User: What surface of the target does this nanobody cover?

Advisor: It covers a largely helical patch, plus nearby strand and loop residues, on a BlaI/MecI/CopY family transcriptional regulator from a Gemmatimonadales bacterium. All structures and binding outcomes here are computed, not measured.

User: These are the sequences, each numbered sequentially rather than by an antibody scheme.

Target: MNGLPEDVRTFLHQHVDSVEQLEVLLLLWRAPERGWTSEEVATAVYSHPSSVVRRLAMLLGQGLLREREPGCYQYAPRTADLHDTVTRLDHTYRERRVAVVTLIASKPIENVRAFSDAFRIRRKKEE

Starting nanobody, the first baseline: EVQLVESGGGLVQAGGSLRLSCVASGIIDSDDGMAWYRQPPGNERDWVATIAGGYTNYADSVKGRFTVSRDNAKNTLYLQMNSLEPEDTATYYCWDIFNKIWGQGTLVTVSS

Structure prediction before any mutation:
């Protein structure tokens, strides 16, 4: 046992492919009544809108966000259990940042997925 | 320039099924998120379903009856609609989340 709560470990495995995705999720979680554009999120997490919009779309498909209107994203977990897990994830990340980042970075599937997402744009244009 | 064209709409009896298609033309990253929205007569456009990175999510009103899927080789997004109800009557639109582009819509009318 590496000291992370089991529900947080499972959530990270299933839903979080990169630190960027974690940062996007928690940004919206911290301001749950605000709607965000991909440009606003990208500015807040010091990233590019094209990378961020992919993270936002994933989180929509995972049932963690909703679009209030197209292109406007808001934290809206589909279940109370998801919300509880995200709340514990924020706490765990604040207290055990290195352990969380290490878990995200150490997964071979996660590294391939993050590379595949960035490479996907290049492959699509080349293919 | 990406363009989206929906098809498969029509008139169907309550309890029936329809399959909508949304075909993308031009260059698209098919692994980006896609969604279905619908606009009932006289109402605003409502979210129906999203598909992104192998994940799917549905509005409560359609969960268990509708299935979103995609065929990346054909640049096509599908919405399988089963157990249709008169309340499902709407113009259905596909939405490309990455490119921020709408299709022109396809009308579904469900008669009682």

With the binder's Tyr55 to Gln, in CDR2, is binding tightened or loosened?

Advisor: Greatly loosened, the predictions say. Tyr55 hydrogen-bonds to the backbone of target Gln14 and lies against Met58, Gly61 and Gln62. With glutamine, no reliable binding arrangement emerges, suggesting that this patch needs a broad ring.

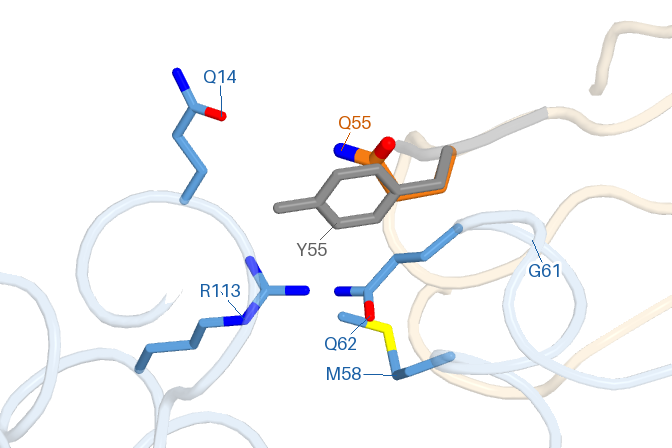
Tyr55 to Gln near target Gln14, Met58, Gly61 and Gln62, with the old side chain gray, the new one orange and target residues blue. Each close-up shows one of several predicted models, with close polar atoms joined by dashes; some don't hold up in repeat predictions, and the text doesn't count them.

User: Would Gly53 to Asn, also in CDR2, be worth keeping?

Advisor: No, predicted binding declines. Gly53 has no consistent target contact to lose, so contacts do not explain why the variant's placement becomes uncertain.

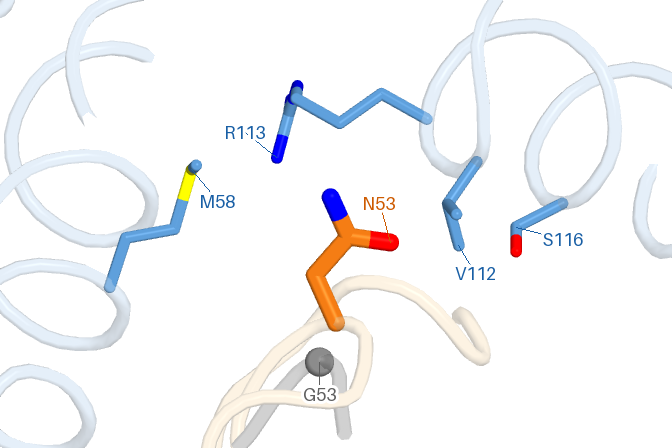
Gly53 to Asn, with target Met58, Val112, Arg113 and Ser116.

User: Is Gly33 to Gln, in CDR1, tolerated without loss of affinity?

Advisor: No, predicted affinity falls sharply. Gly33 grazes target Ala57, and the variant cannot be placed with confidence. There may be no room for a side chain.

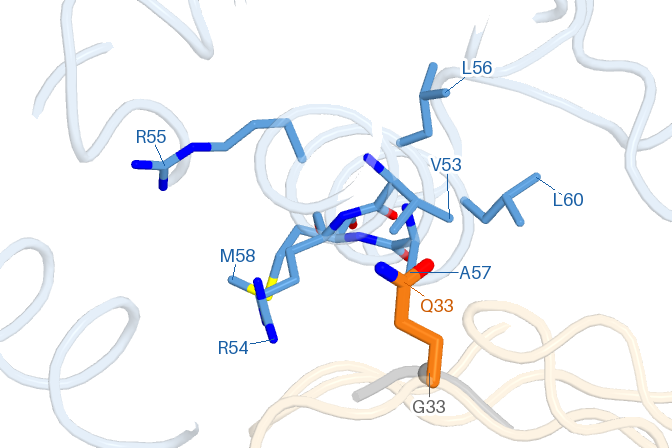
Gly33 to Gln, with target Arg54, Ala57, Met58 and their neighbors.

User: Is Gly53 to Glu affinity-enhancing, affinity-reducing or neutral?

Advisor: Strongly affinity-reducing, as modelled. Replacing the uninvolved glycine leaves no dependable complex, so the acid has no demonstrable partner despite the target's nearby arginines.

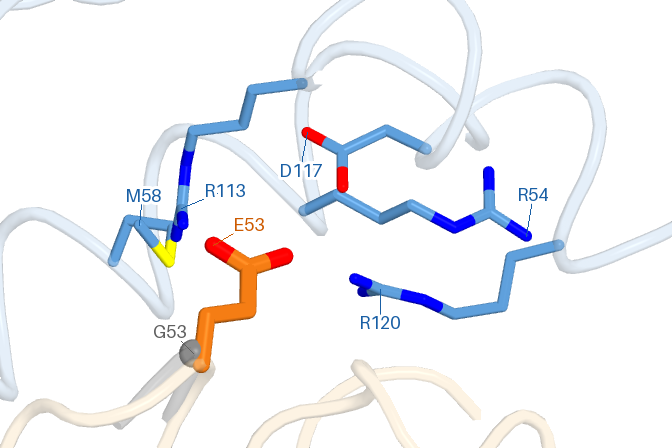
Gly53 to Glu, with target Arg54, Met58, Arg113 and Arg120.

User: Does Gly33 to Tyr improve affinity?

Advisor: No, computed affinity drops steeply. The light touch on target Ala57 gives way to an uncertain fit. A ring fares like glutamine, again suggesting crowding.

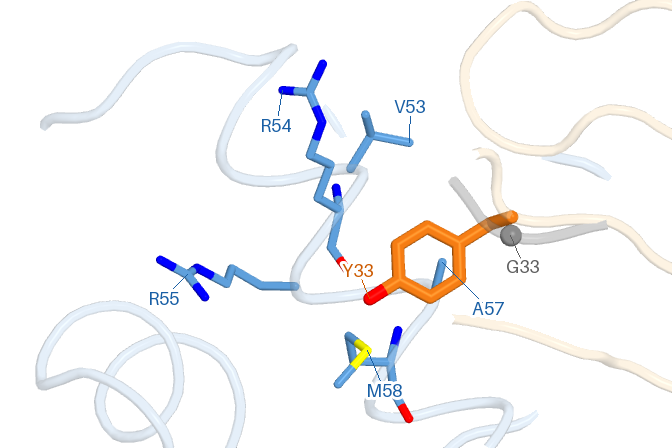
Gly33 to Tyr, with target Val53, Arg54, Ala57 and Met58.

User: Does Thr50 to Gln, in CDR2, tighten or loosen binding?

Advisor: It loosens predicted binding considerably. Thr50 skims target Ala57, Leu60 and Gly61, whereas the variant finds no convincing position. A longer polar side chain may fit poorly against this small, mostly nonpolar patch.

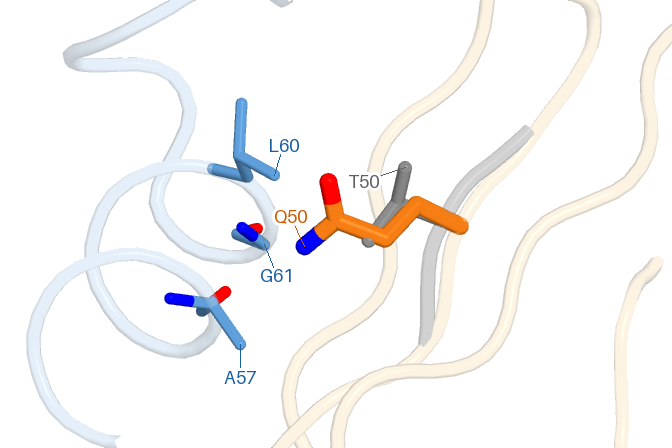
Thr50 to Gln, with target Ala57, Leu60 and Gly61.

User: Would Gly53 to Tyr be worth adopting?

Advisor: Yes, predicted binding improves. Where glycine makes no lasting contact, tyrosine rests against target Met58, and aromatic rings generally pair well with methionine. This variant becomes the baseline.

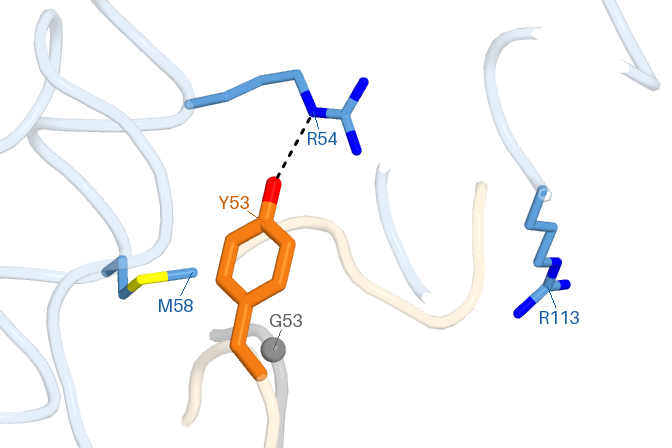
Gly53 to Tyr, with target Arg54, Met58 and Arg113.

User: Is Tyr53 to Ile tolerated?

Advisor: No, much of the predicted affinity is lost. The ring against target Met58 goes, and the binder's placement becomes doubtful. Hydrophobicity alone seems insufficient.

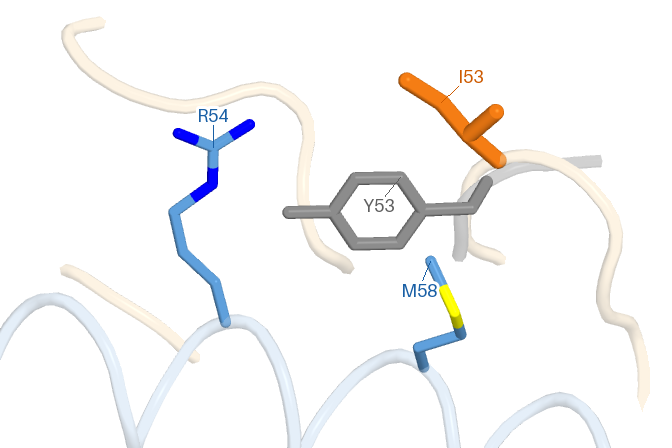
Tyr53 to Ile, with target Arg54 and Met58.

User: How would you classify Ala52 to Ser, in CDR2?

Advisor: Strongly affinity-reducing in the predictions. Ala52 nestles against target Ala57, while serine yields no trustworthy complex. Burying a hydroxyl at this nonpolar contact is probably costly.

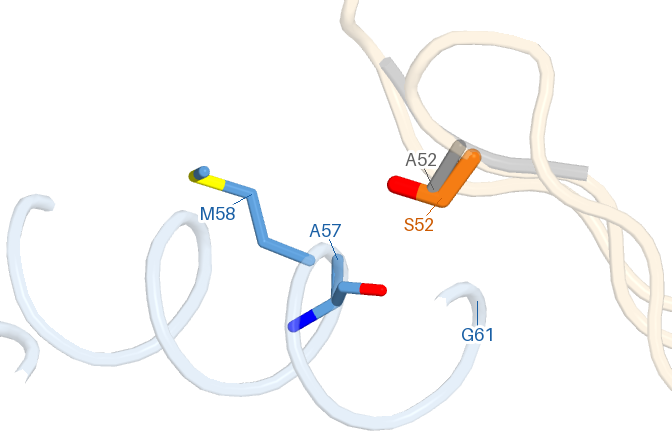
Ala52 to Ser, with target Ala57, Met58 and Gly61.

User: Does Tyr53 to His raise affinity?

Advisor: No, modelled affinity drops sharply. Histidine meets target Met58 just as tyrosine does, so the contacts do not explain the loss. Tyr53 stays.

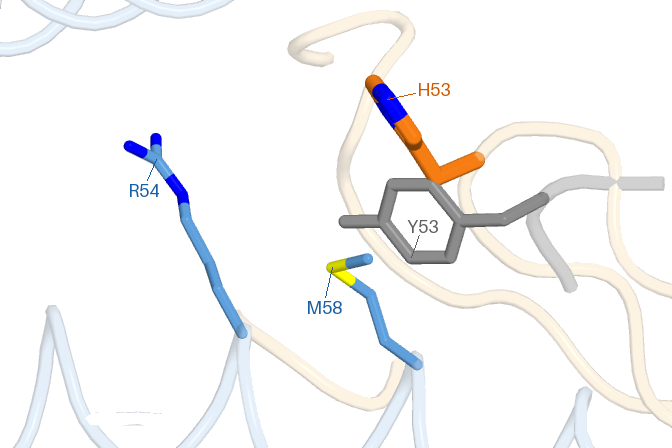
Tyr53 to His, with target Arg54 and Met58.

User: With Tyr55 to Trp, is binding tighter or looser?

Advisor: Tighter, by prediction. In this baseline, Tyr55 hydrogen-bonds to target His15 and the Gln14 backbone, and touches His15, Met58, Gly61 and Gln62. Tryptophan gives up both bonds and Met58 but still covers His15, Gly61 and Gln62, so broad aromatic coverage appears to matter more. The baseline now carries Tyr53 and Trp55.

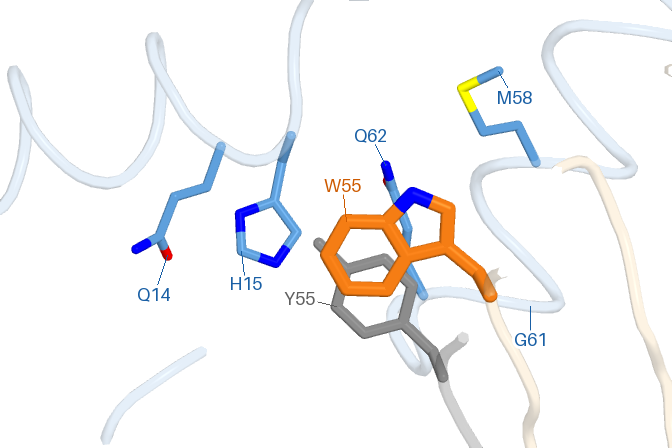
Tyr55 to Trp, with target Gln14, His15, Met58, Gly61 and Gln62.

User: Would Phe98 to Leu, in CDR3, be worth keeping?

Advisor: Not especially, as predicted binding barely changes. Phenylalanine spans target Ser50, Val53 and Arg54, while leucine retains only Val53, perhaps the contact that matters most. Phe98 stays.

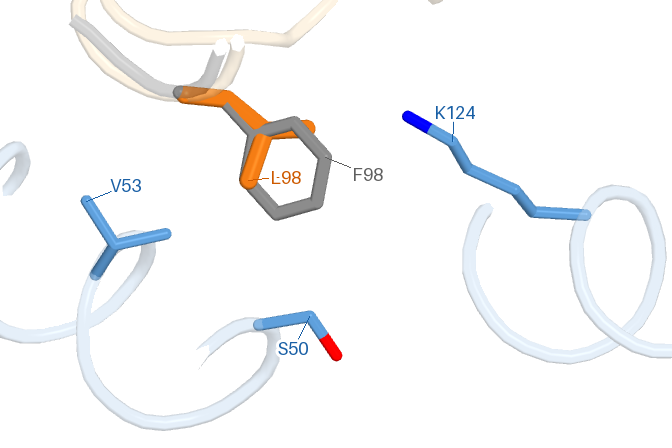
Phe98 to Leu, with target Ser50, Val53 and Lys124.

User: Is Thr50 to Ile tolerated without loss of affinity?

Advisor: No, computed affinity decreases. Isoleucine presses against target Leu60, where threonine only brushes Ala57, Leu60 and Gly61. Since glutamine also does poorly, this site may disfavor extra bulk of either polarity.

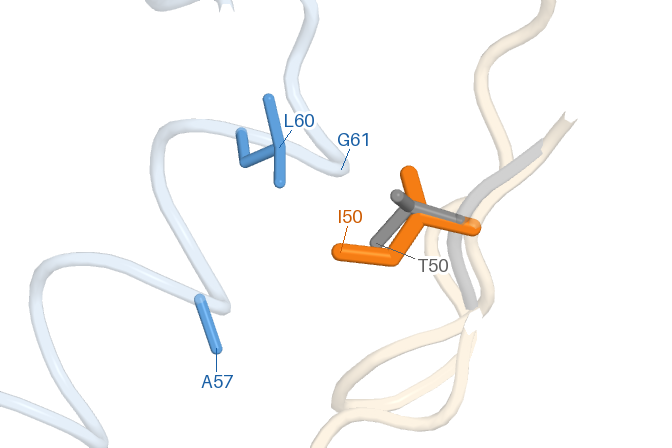
Thr50 to Ile, with target Ala57, Leu60 and Gly61.

User: Is Thr56 to Met, in CDR2, enhancing, reducing or neutral?

Advisor: Neutral for predicted affinity. Both side chains merely graze target Gly61, so the extra length finds no new partner. Thr56 stays.

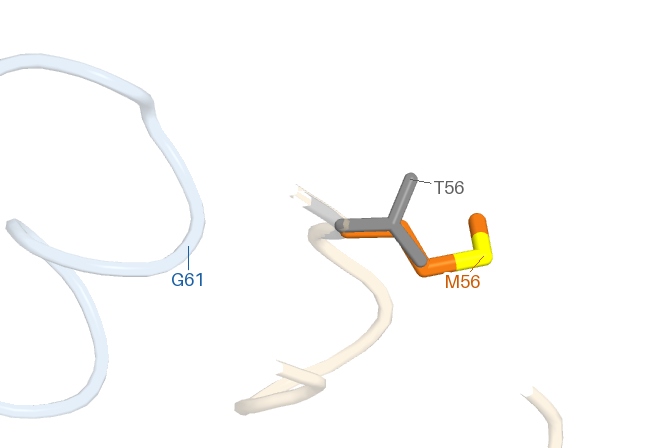
Thr56 to Met, with target Gly61.

User: Does Tyr53 to Gly improve affinity?

Advisor: Yes, predicted affinity improves, although firm contact with target Met58 dwindles to a light touch. Tyrosine helps alongside Tyr55, yet glycine does better alongside Trp55. The contacts do not explain this, but the larger Trp55 may benefit from a roomier or more flexible loop. The baseline takes back Gly53.

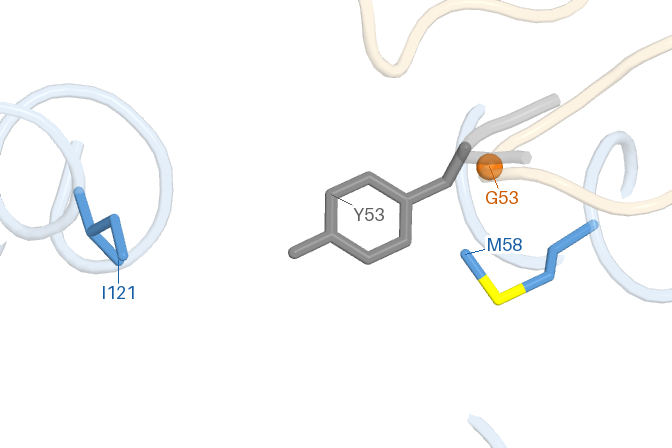
Tyr53 to Gly, with target Met58 and Ile121.

User: Does Asp29 to Tyr, in CDR1, tighten or loosen binding?

Advisor: It loosens modelled binding. Asp29 forms a salt bridge with target Arg54, and tyrosine makes no stable contact in its place. Losing that charge pair is the likely cost.

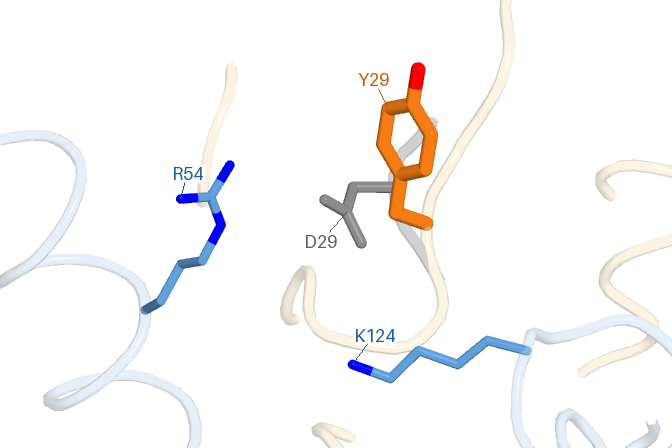
Asp29 to Tyr, with target Arg54 and Lys124.

User: Would Gly33 to Leu be worth adopting?

Advisor: No, predicted binding declines steeply. Glycine's close approach to target Ala57 is replaced by an unreliable fit. Polar, aromatic and aliphatic replacements all do badly, pointing to limited space or a backbone shape that needs glycine.

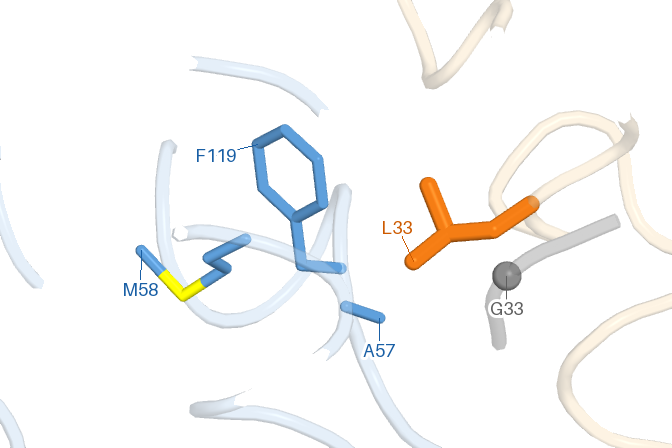
Gly33 to Leu, with target Ala57, Met58 and Phe119.

User: Is Ala59 to Asp, in CDR2, tolerated?

Advisor: Yes, with predicted affinity about unchanged. Alanine lightly touches target Arg78, and aspartate makes no persistent contact, so the added charge gains no salt bridge. Ala59 stays.

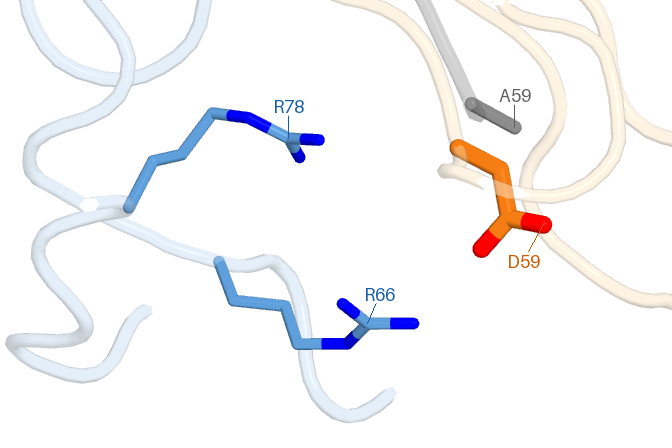
Ala59 to Asp, with target Arg66 and Arg78.

User: Which design comes out best overall?

Advisor: The one whose only net substitution is Tyr55 to Trp. It is predicted to bind far better than the starting nanobody, with a confidently modelled interface.

Its sequence is: EVQLVESGGGLVQAGGSLRLSCVASGIIDSDDGMAWYRQPPGNERDWVATIAGGWTNYADSVKGRFTVSRDNAKNTLYLQMNSLEPEDTATYYCWDIFNKIWGQGTLVTVSS

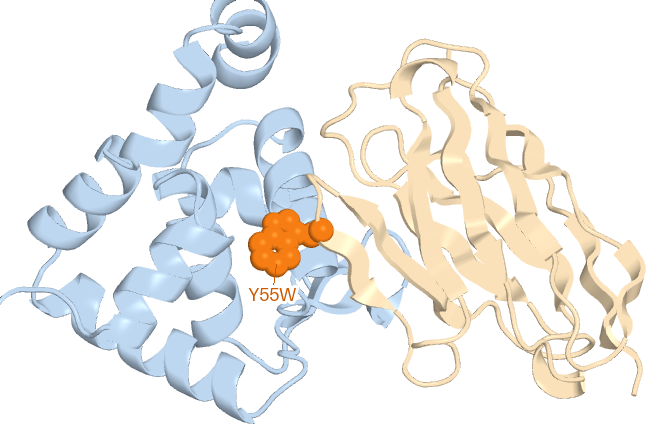
The whole final complex, with the target pale blue, the binder pale orange and the changed side chain as orange spheres.

User: What does this target want from a binder?

Advisor: The predictions favor a large aromatic at binder position 55, with tryptophan covering target His15, Gly61 and Gln62, and glycine at 53 beside it. Around target Ala57 they favor small binder residues: Gly33, Thr50 and Ala52. At binder position 98, either phenylalanine or leucine serves against target Val53.

Charge pairs also carry the modelled interface: binder Asp29 and Asp32 with target Arg54, binder Asp60 with target Arg78, and binder Lys100 with target Glu39. Binder Tyr37 and Trp95 hydrogen-bond to target Glu67 and, with binder Trp102, lie against target Pro70. Binder Asn57 and the Tyr58 backbone hydrogen-bond to target Arg78. Of these, only Asp29 is probed by substitution.

The changes tried at binder positions 56 and 59 make little difference. The predictions argue against adding bulk at 33 or 50, a hydroxyl at 52, removing the ring at 55 or the acid at 29, and assuming that a gain at 53 survives a change at 55.